# Reshaping a nanobody against a WYL domain-containing protein

The target is a WYL domain-containing protein from Sphingomonadales, possibly just one domain of it, and the binder is a nanobody.

Target sequence: MLFENDNGAETALREGIARKRCVSAVYNKRTVIVAPHQMFERHGDLFVRGVTVEIDGQKPREAKMGTFKLAGLKDVEITRKLFRPQADLLAAAEPHAADNVLTAVS

Starting binder: QVQLVESGGGLVQAGDSLTLSCAASGRTDDIIRMGWFRQHPGKEREFVASIAWVSGRTYYADSVKGRFTISRDDVKNMVYLQMNSLKPEDTAVYYCAARVPGRPPHTPGRVDYWGQGTQVTVSS

Modelled complex:
Amino acid sequence: MLFENDNGAETALREGIARKRCVSAVYNKRTVIVAPHQMFERHGDLFVRGVTVEIDGQKPREAKMGTFKLAGLKDVEITRKLFRPQADLLAAAEPHAADNVLTAVS
Amino acid sequence: QVQLVESGGGLVQAGDSLTLSCAASGRTDDIIRMGWFRQHPGKEREFVASIAWVSGRTYYADSVKGRFTISRDDVKNMVYLQMNSLKPEDTAVYYCAARVPGRPPHTPGRVDYWGQGTQVTVSS
Repeated sequence: MLFENDNGAETALREGIARKRCVSAVYNKRTVIVAPHQMFERHGDLFVRGVTVEIDGQKPREAKMGTFKLAGLKDVEITRKLFRPQADLLAAAEPHAADNVLTAVS
Repeated sequence: QVQLVESGGGLVQAGDSLTLSCAASGRTDDIIRMGWFRQHPGKEREFVASIAWVSGRTYYADSVKGRFTISRDDVKNMVYLQMNSLKPEDTAVYYCAARVPGRPPHTPGRVDYWGQGTQVTVSS
């Protein structure tokens, strides 16, 4: 038995960035909780830079800024969990010349 | 753990309205989506409606659009299903459902917790 999914991954991630709230998603058949920091377009695809705070309920050993292709994220939902932006990790993320930043934490 | 308790079911006539309630207790701050499913006699459970907790965004099965409205009360951790223009075809056991993050199996849209169910019977 499954909830119907409205397939609103972009909307949920934009809201998570704006509200500084983590999002839940299924990625590579694992459940992740991500603190979304920046959304960008590259060659017509949408991506989000974010810090993974949980994988299958377990916290990673180190905080790292990852890059997620939106098309690879399923069941994206904003959670109640707030985060503080990690501006140093975002600034250290190497931008690609083709990246078109759409929104970011402020 | 989350516990879900439904109430408000009963016997009504076609065209009547009824409001179902679901109270969530336990670790309710983990809830990210709540909703309603129903089970007709001899059938599998089917999706009725859901609400994303933070955004308030709703989704409805086609068979209930325009007649049913899902809503929530953040403070009380309550979810409501307002059922209007009821038909005999709406006769079913209605189940409250909830989703939390980080639970196996890792199937998109999974239900993590169920209520006990409440009977709704609509006579013609």

Residues are numbered sequentially along each chain, not by an antibody scheme. Every structure and binding outcome here is computed, not measured.

The starting design surrounds the target's F3, near its N-terminus, with binder residues R33, F37, F47, S50, A97, R99 and V111. Elsewhere, the binder's T28, W53 and V54 meet the target's R80. The binder's R33 also forms a salt bridge with target E77, and its P101 rests on target I33. Swaps always name binder residues, and each variant is built on the best design so far and compared with it.

## D29L + Y59F

With D29L + Y59F, the binder is predicted to bind about as tightly as before. Position 29, in CDR1, only grazes target R80 with either side chain. In CDR2, F59 keeps the tyrosine's packing on target E4 and D6 and adds N5, suggesting that the ring can do this job without a hydroxyl. The starting design stays.

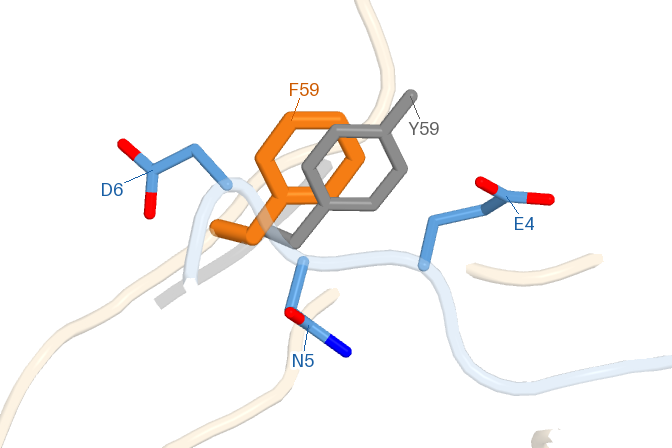
Y59F beside target E4, N5 and D6, with the old side chain gray, the new one orange and target residues blue. The close-ups each come from a single predicted structure, whose polar contacts are dashed; some don't hold up in repeat predictions, and the text doesn't count them.

## I31E + P101G

Swapped into the starting design, I31E + P101G sharply impairs predicted binding. No reliable pose emerges. Before the swaps, I31 in CDR1 brushes target R80 and P101 in CDR3 packs on target I33. Glycine removes both that packing surface and proline's stiffness, which may loosen the loop, though the glutamate could also be responsible.

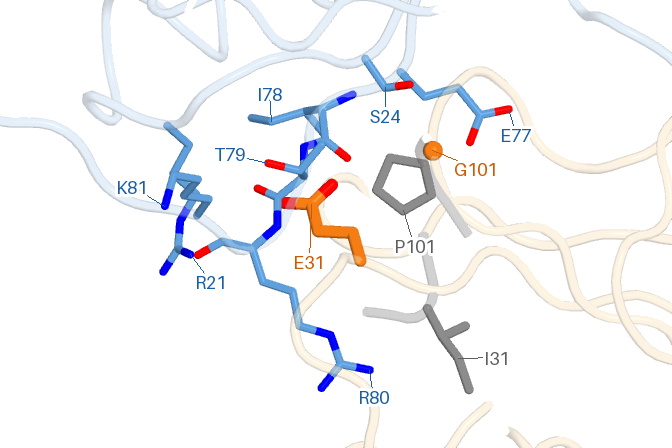
P101G and I31E laid onto the earlier pose, near target R21, S24 and E77 through K81.

## G35F + R57H

The G35F + R57H variant is predicted to bind worse. The new ring at binder position 35 packs on target F3, but the binder's R33 and S50 stop doing so. It may displace existing packing in an already occupied pocket. In CDR2, position 57 trades a faint contact with target D6 for one with N5.

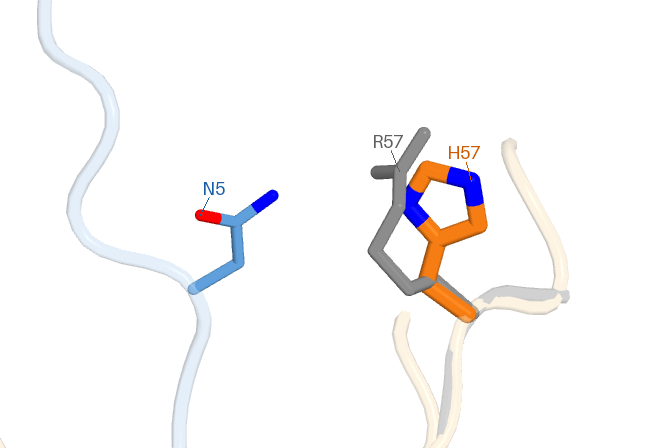
R57H near target N5, with the old binder laid onto the new pose.

## T28D + I32R + P108V

Carrying T28D + I32R + P108V, the binder roughly matches the starting design in predicted binding. In CDR1, R32 keeps its predecessor's packing on target E77 and T79 and adds a hydrogen bond to target S24. V108 in CDR3 reaches target V26 and K74. However, binder position 28 loses its backbone hydrogen bond to target R80, and binder W53 and P101 lose their packing. Gains and losses may cancel, and nothing is kept.

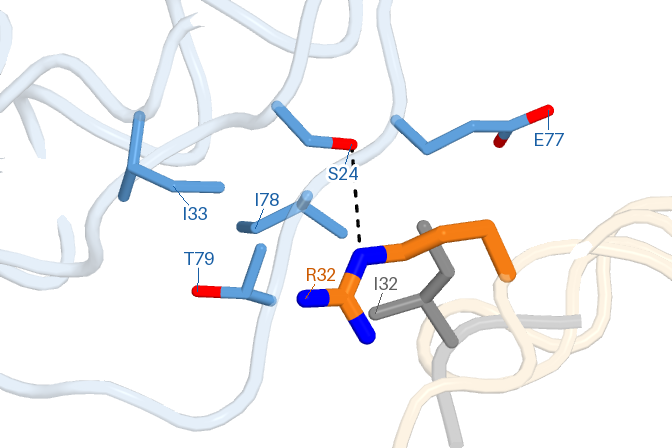
I32R among target S24, I33, E77, I78 and T79.

## R33K + S55V

R33K + S55V brings a predicted gain in affinity. K33 in CDR1 still packs on target F3, but its salt bridge goes to target E4 instead of E77, which binder R99 now contacts. In CDR2, serine hardly reaches target E15, whereas valine packs on both E15 and R19 in a target helix. The carbon stems of such charged residues can suit a small hydrophobic neighbor. Either swap may help, and both are carried forward.

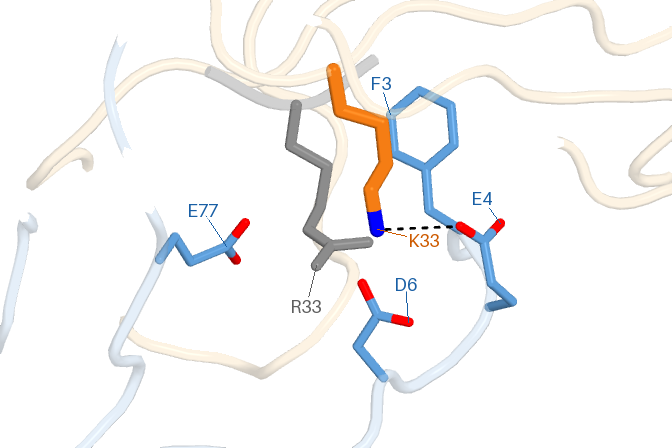
R33K with target F3, E4, D6 and E77.

## G102Y + H106F + G109K

Were the binder to take on G102Y + H106F + G109K, a large loss of binding would be expected. All three lie in CDR3. Y102 spreads over target T31, I33, D56 and G57 and hydrogen-bonds to target E54. Yet position 106 leaves target V26, and position 109 loses its backbone hydrogen bond with target F3. Glycine allows backbone shapes that other residues resist, so the loop may be distorted despite the tyrosine's new contacts.

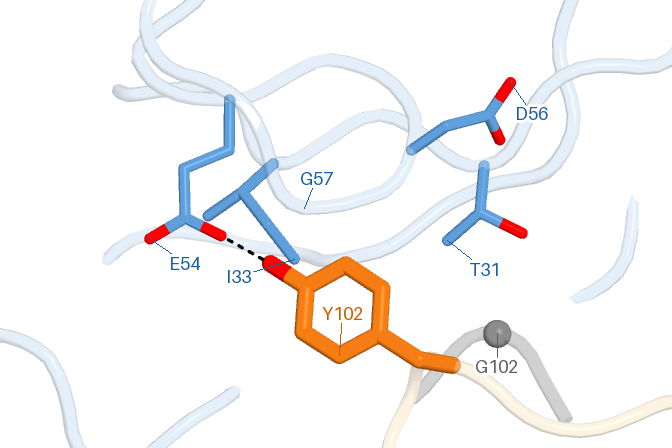
G102Y with target T31, I33, E54, D56 and G57.

## W53R + Y59F + G102N

With W53R + Y59F + G102N, the binder is predicted to bind less tightly. R53 in CDR2 still packs on target R80 but sets one positive charge beside another, and binder T28 and N77 lose their hydrogen bonds to that arginine. F59 cannot make the hydrogen bond that tyrosine now offers target D6. N102, like the glycine, merely skims target T31.

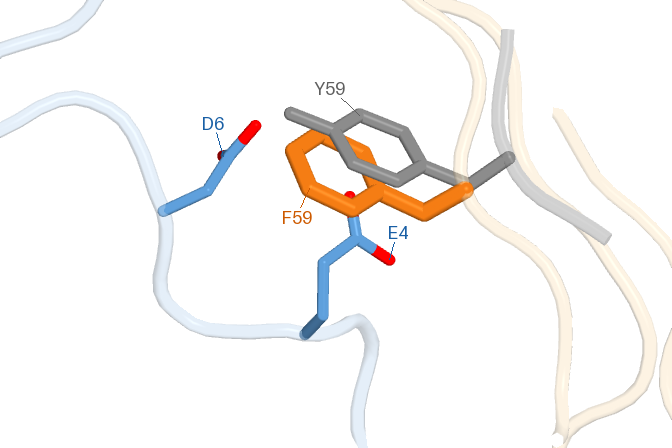
Y59F beside target E4 and D6.

## D29S + I32Q + H106F

Introduced into the best design so far, D29S + I32Q + H106F severely weakens predicted binding. The complex has no dependable pose. The swaps alter a light touch on target R80, packing on target E77 and T79, and packing on target V26, respectively. H106F has now appeared in two heavy losses, making it a suspect, although it is never tested alone.

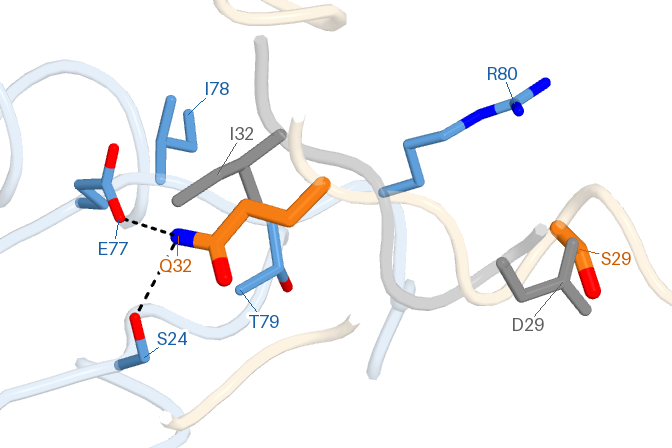
I32Q and D29S near target S24, E77, I78, T79 and R80.

## I31F + W53Y + V54D

The I31F + W53Y + V54D variant is predicted to bind far worse. Its placement is uncertain, so only the old contacts can guide us. All three binder positions border target R80, and V54 also packs on target R21 and I78. Aspartate might seem suited to those arginines, but burying its charge against I78 could be costly.

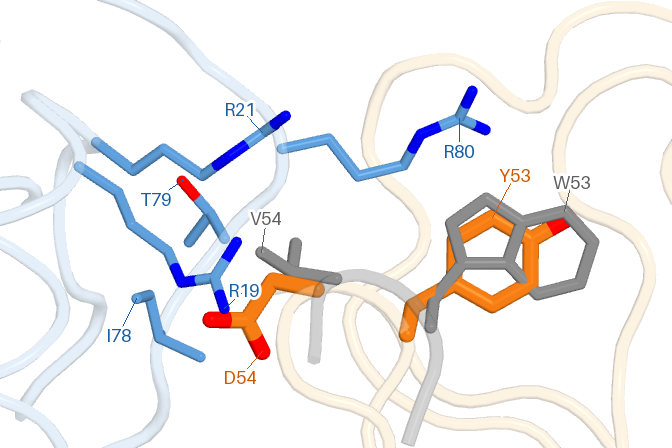
V54D and W53Y near target R19, R21, I78, T79 and R80.

## R57L + R99P

A binder bearing R57L + R99P falls short of the best design so far in predicted binding. By now both arginines form salt bridges, R57 in CDR2 with target D6 and R99 in CDR3 with target E77. Both bridges disappear, though P99 still packs on target F3. A new bridge from binder R27 to target E54 evidently does not compensate.

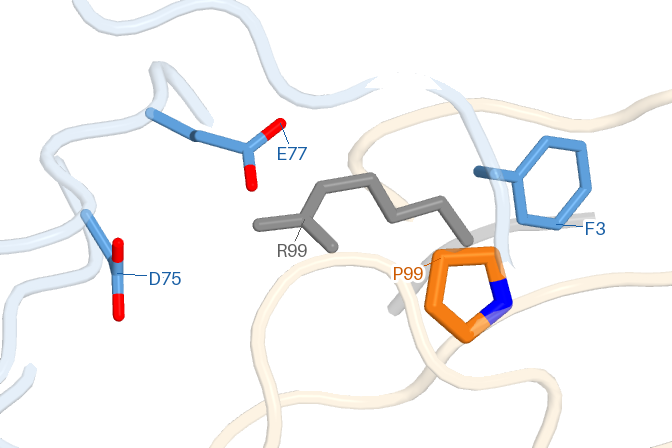
R99P with target F3, D75 and E77.

## P101L + T107F + V111I

For P101L + T107F + V111I, the prediction is a steep loss of affinity. Within CDR3, L101 keeps target I33 but exchanges S24 for T79, F107 packs on target L2, and I111 covers target M1, L2 and F3. These richer contacts do not explain the loss. Removing proline's constraint on the loop is one possible cause.

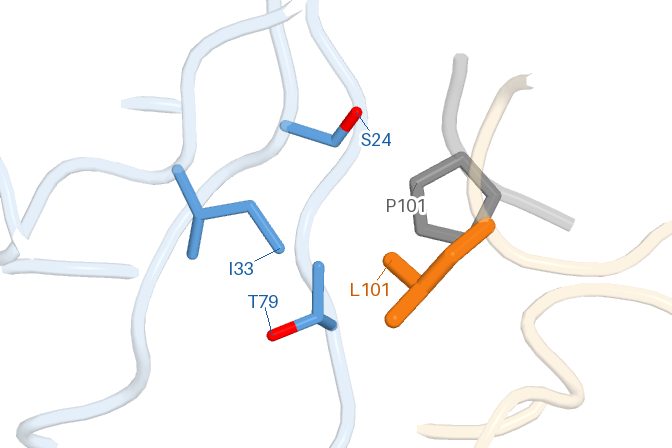
P101L with target S24, I33 and T79.

## D29S + S50N + A97L

If the binder adopted D29S + S50N + A97L, its predicted binding would improve. L97 in CDR3 offers target F3 a larger hydrophobic surface than alanine does. N50 in CDR2 keeps its packing on F3 and hydrogen-bonds to the backbone of target E4, while S29 remains at the fringe of target R80. Binder R103 gains a salt bridge to target E54 as binder R57 loses its bridge to D6. A snugger F3 pocket is a plausible explanation, and all three swaps are kept.

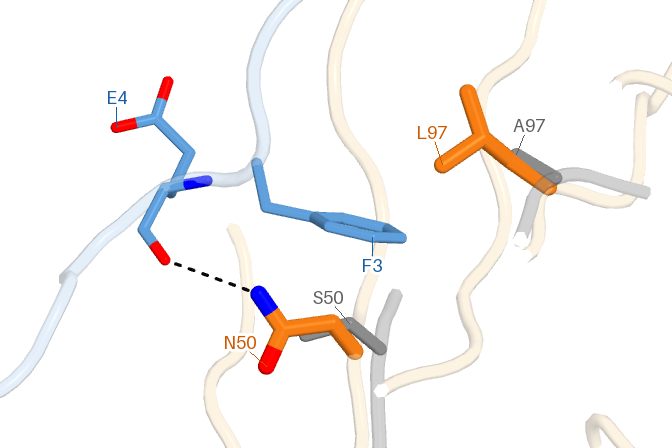
S50N and A97L around target F3 and E4.

## S29D + V100A

With S29D + V100A, the modelled binder holds the target more tightly. The restored D29 makes backbone-to-backbone hydrogen bonds with target R80 and K81 and packs on K81. Binder I31 also pairs with the R80 backbone, and binder R27 bridges to target E54.

Position 100, in CDR3, has no stable target contact either way. Since aspartate at 29 did not make these bonds in earlier designs, V100A or the previously kept swaps may help CDR1 settle. This becomes the best design so far.

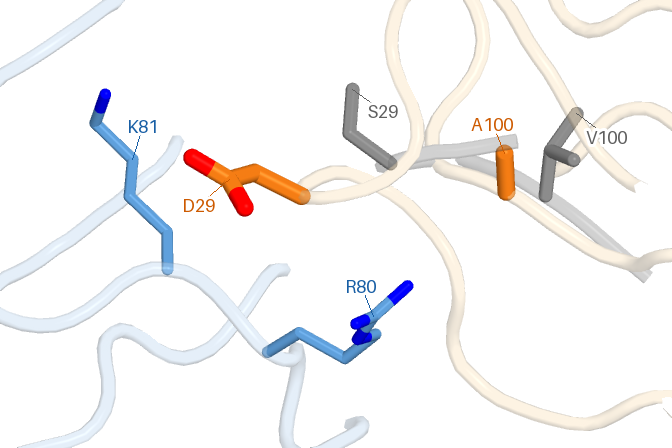
S29D and V100A, with target R80 and K81.

## I31D + L97M + R99I

Placed in this new background, I31D + L97M + R99I greatly reduces predicted binding. No convincing pose remains. The swaps strike both main patches: I31 packs on target R80 and pairs with its backbone, while L97 and R99 pack on target F3, with R99 also hydrogen-bonding to its backbone. Damage at either patch could account for the result.

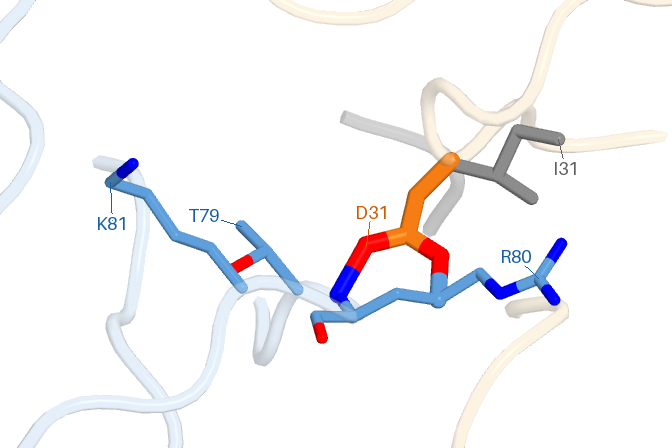
I31D near target T79, R80 and K81.

## W53E + T107H + P108M

The W53E + T107H + P108M variant is expected to bind much worse. Its pose cannot be trusted. Binder T107 has no lasting contact to lose, but W53 lies against target R80 and P108 against target V26, K29 and R30. A flat aromatic ring suits arginine's flat charged group, and an opposite charge may be a poor substitute.

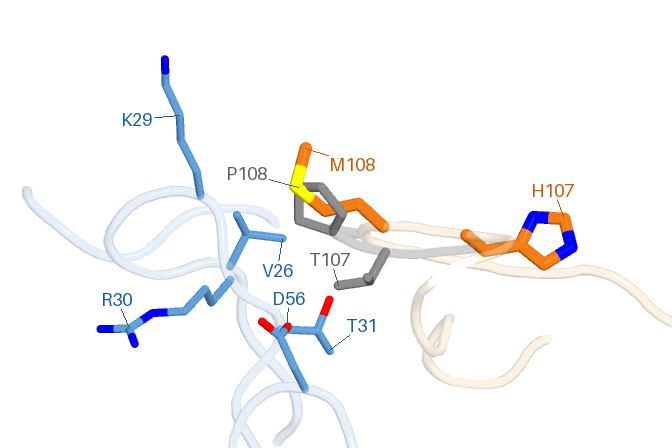
P108M and T107H near target V26, K29, R30, T31 and D56.

## T28D + P108E

Equipped with T28D + P108E, the binder trails the best design so far in predicted binding. D28 keeps the backbone hydrogen bond to target R80, but neighboring binder residues D29 and I31 lose some of their hold on target R80 and K81. E108 gives up proline's packing on target V26, K29 and R30 and only brushes target T31, forming no salt bridge despite the nearby positive charges.

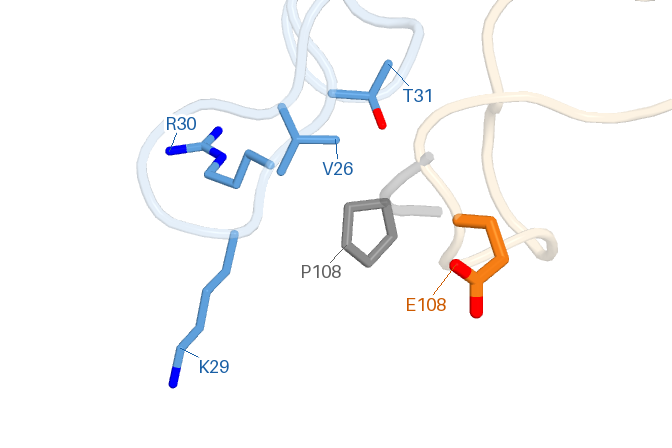
P108E with target V26, K29, R30 and T31.

## D29E + P108W

D29E + P108W yields a predicted drop in affinity. E29 preserves the aspartate's contacts with target R80 and K81. W108, for all its size, packs only on target V26, losing target K29 and R30, and binder Y59 loses its hydrogen bond to target D6. The contacts point toward position 108 as the likelier cause.

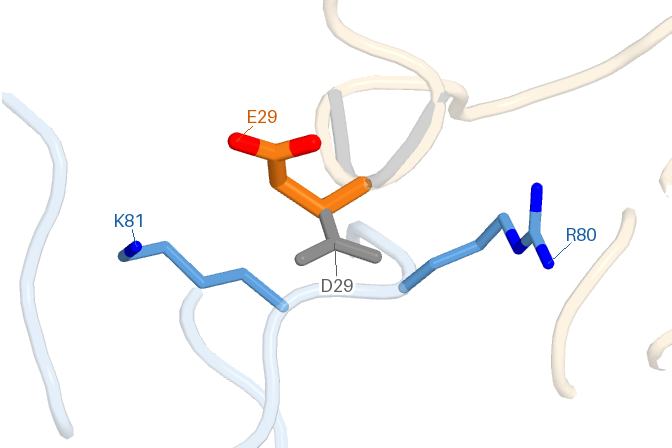
D29E beside target R80 and K81.

## D29L + P101A

Were D29L + P101A adopted, predicted binding would fall sharply. L29 keeps the backbone bond to target R80 but lets go of target K81, and binder I31 loses its backbone pairing. A101 hardly reaches target S24 and I33, where proline packs. The first variant tolerated D29L, so either P101A does the damage or position 29 matters more now that CDR1 is engaged.

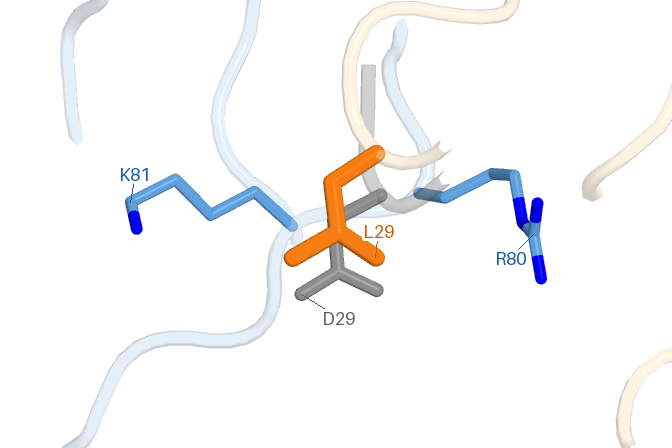
D29L beside target R80 and K81.

## N50S + W53V

With N50S + W53V, the binder is predicted to grip the target less tightly. Both CDR2 positions keep their partners, S50 packing on target F3 and V53 on target R80. However, binder D29 loses its backbone bonds to target R80 and K81, and binder R27 loses its bridge to target E54. Tryptophan's bulk may help hold R80 where CDR1 can pair with it.

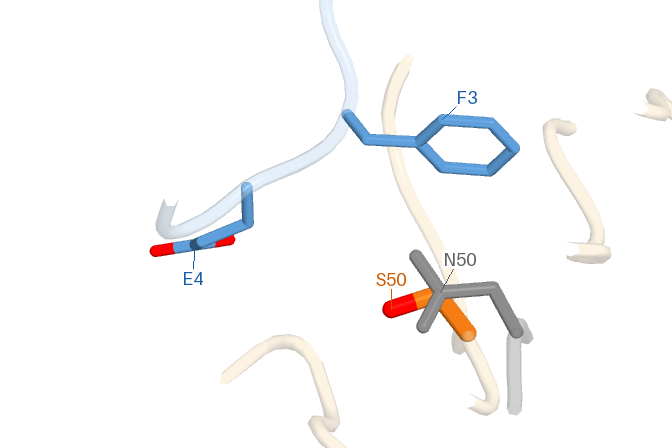
N50S beside target F3 and E4.

## The final design and what the target favors

The best design overall is the one reached with S29D + V100A. It differs from the start by R33K + S50N + S55V + A97L + V100A, has a confidently modelled interface, and is predicted to bind far better.

Final binder: QVQLVESGGGLVQAGDSLTLSCAASGRTDDIIKMGWFRQHPGKEREFVANIAWVVGRTYYADSVKGRFTISRDDVKNMVYLQMNSLKPEDTAVYYCLARAPGRPPHTPGRVDYWGQGTQVTVSS

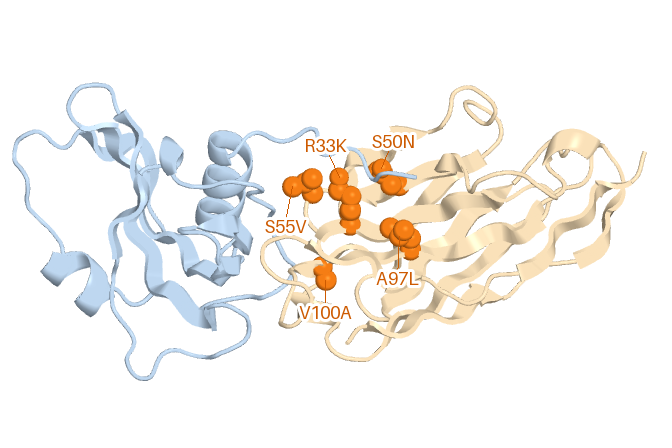
The whole final complex, with the target pale blue, the binder pale orange and side chains that differ from the start as orange spheres.

The predictions favor a close fit around target F3, supplied by binder K33, N50, L97 and R99. At target R80 and K81, they favor backbone pairing with binder D29 and I31, supported by aromatic W53 and by framework residues D74 and N77. Small hydrophobic side chains at binder positions 54 and 55 cover target I78 and the nearby helix.

Around these patches, the favored design meets the target's acidic residues with arginines: binder R27 and R103 at E54, R57 at D6, and R110 at D75 and E77. In CDR3, compact, rigid prolines at 101 and 108 suit the target surfaces around I33 and V26.

Because swaps came in groups, individual blame remains uncertain. Still, every variant replacing binder I31, W53, P101 or H106 is predicted to bind worse. The predictions also argue against crowding target F3 from binder position 35, placing positive charge against target R80, and adding bulk to CDR3 simply to gain contacts.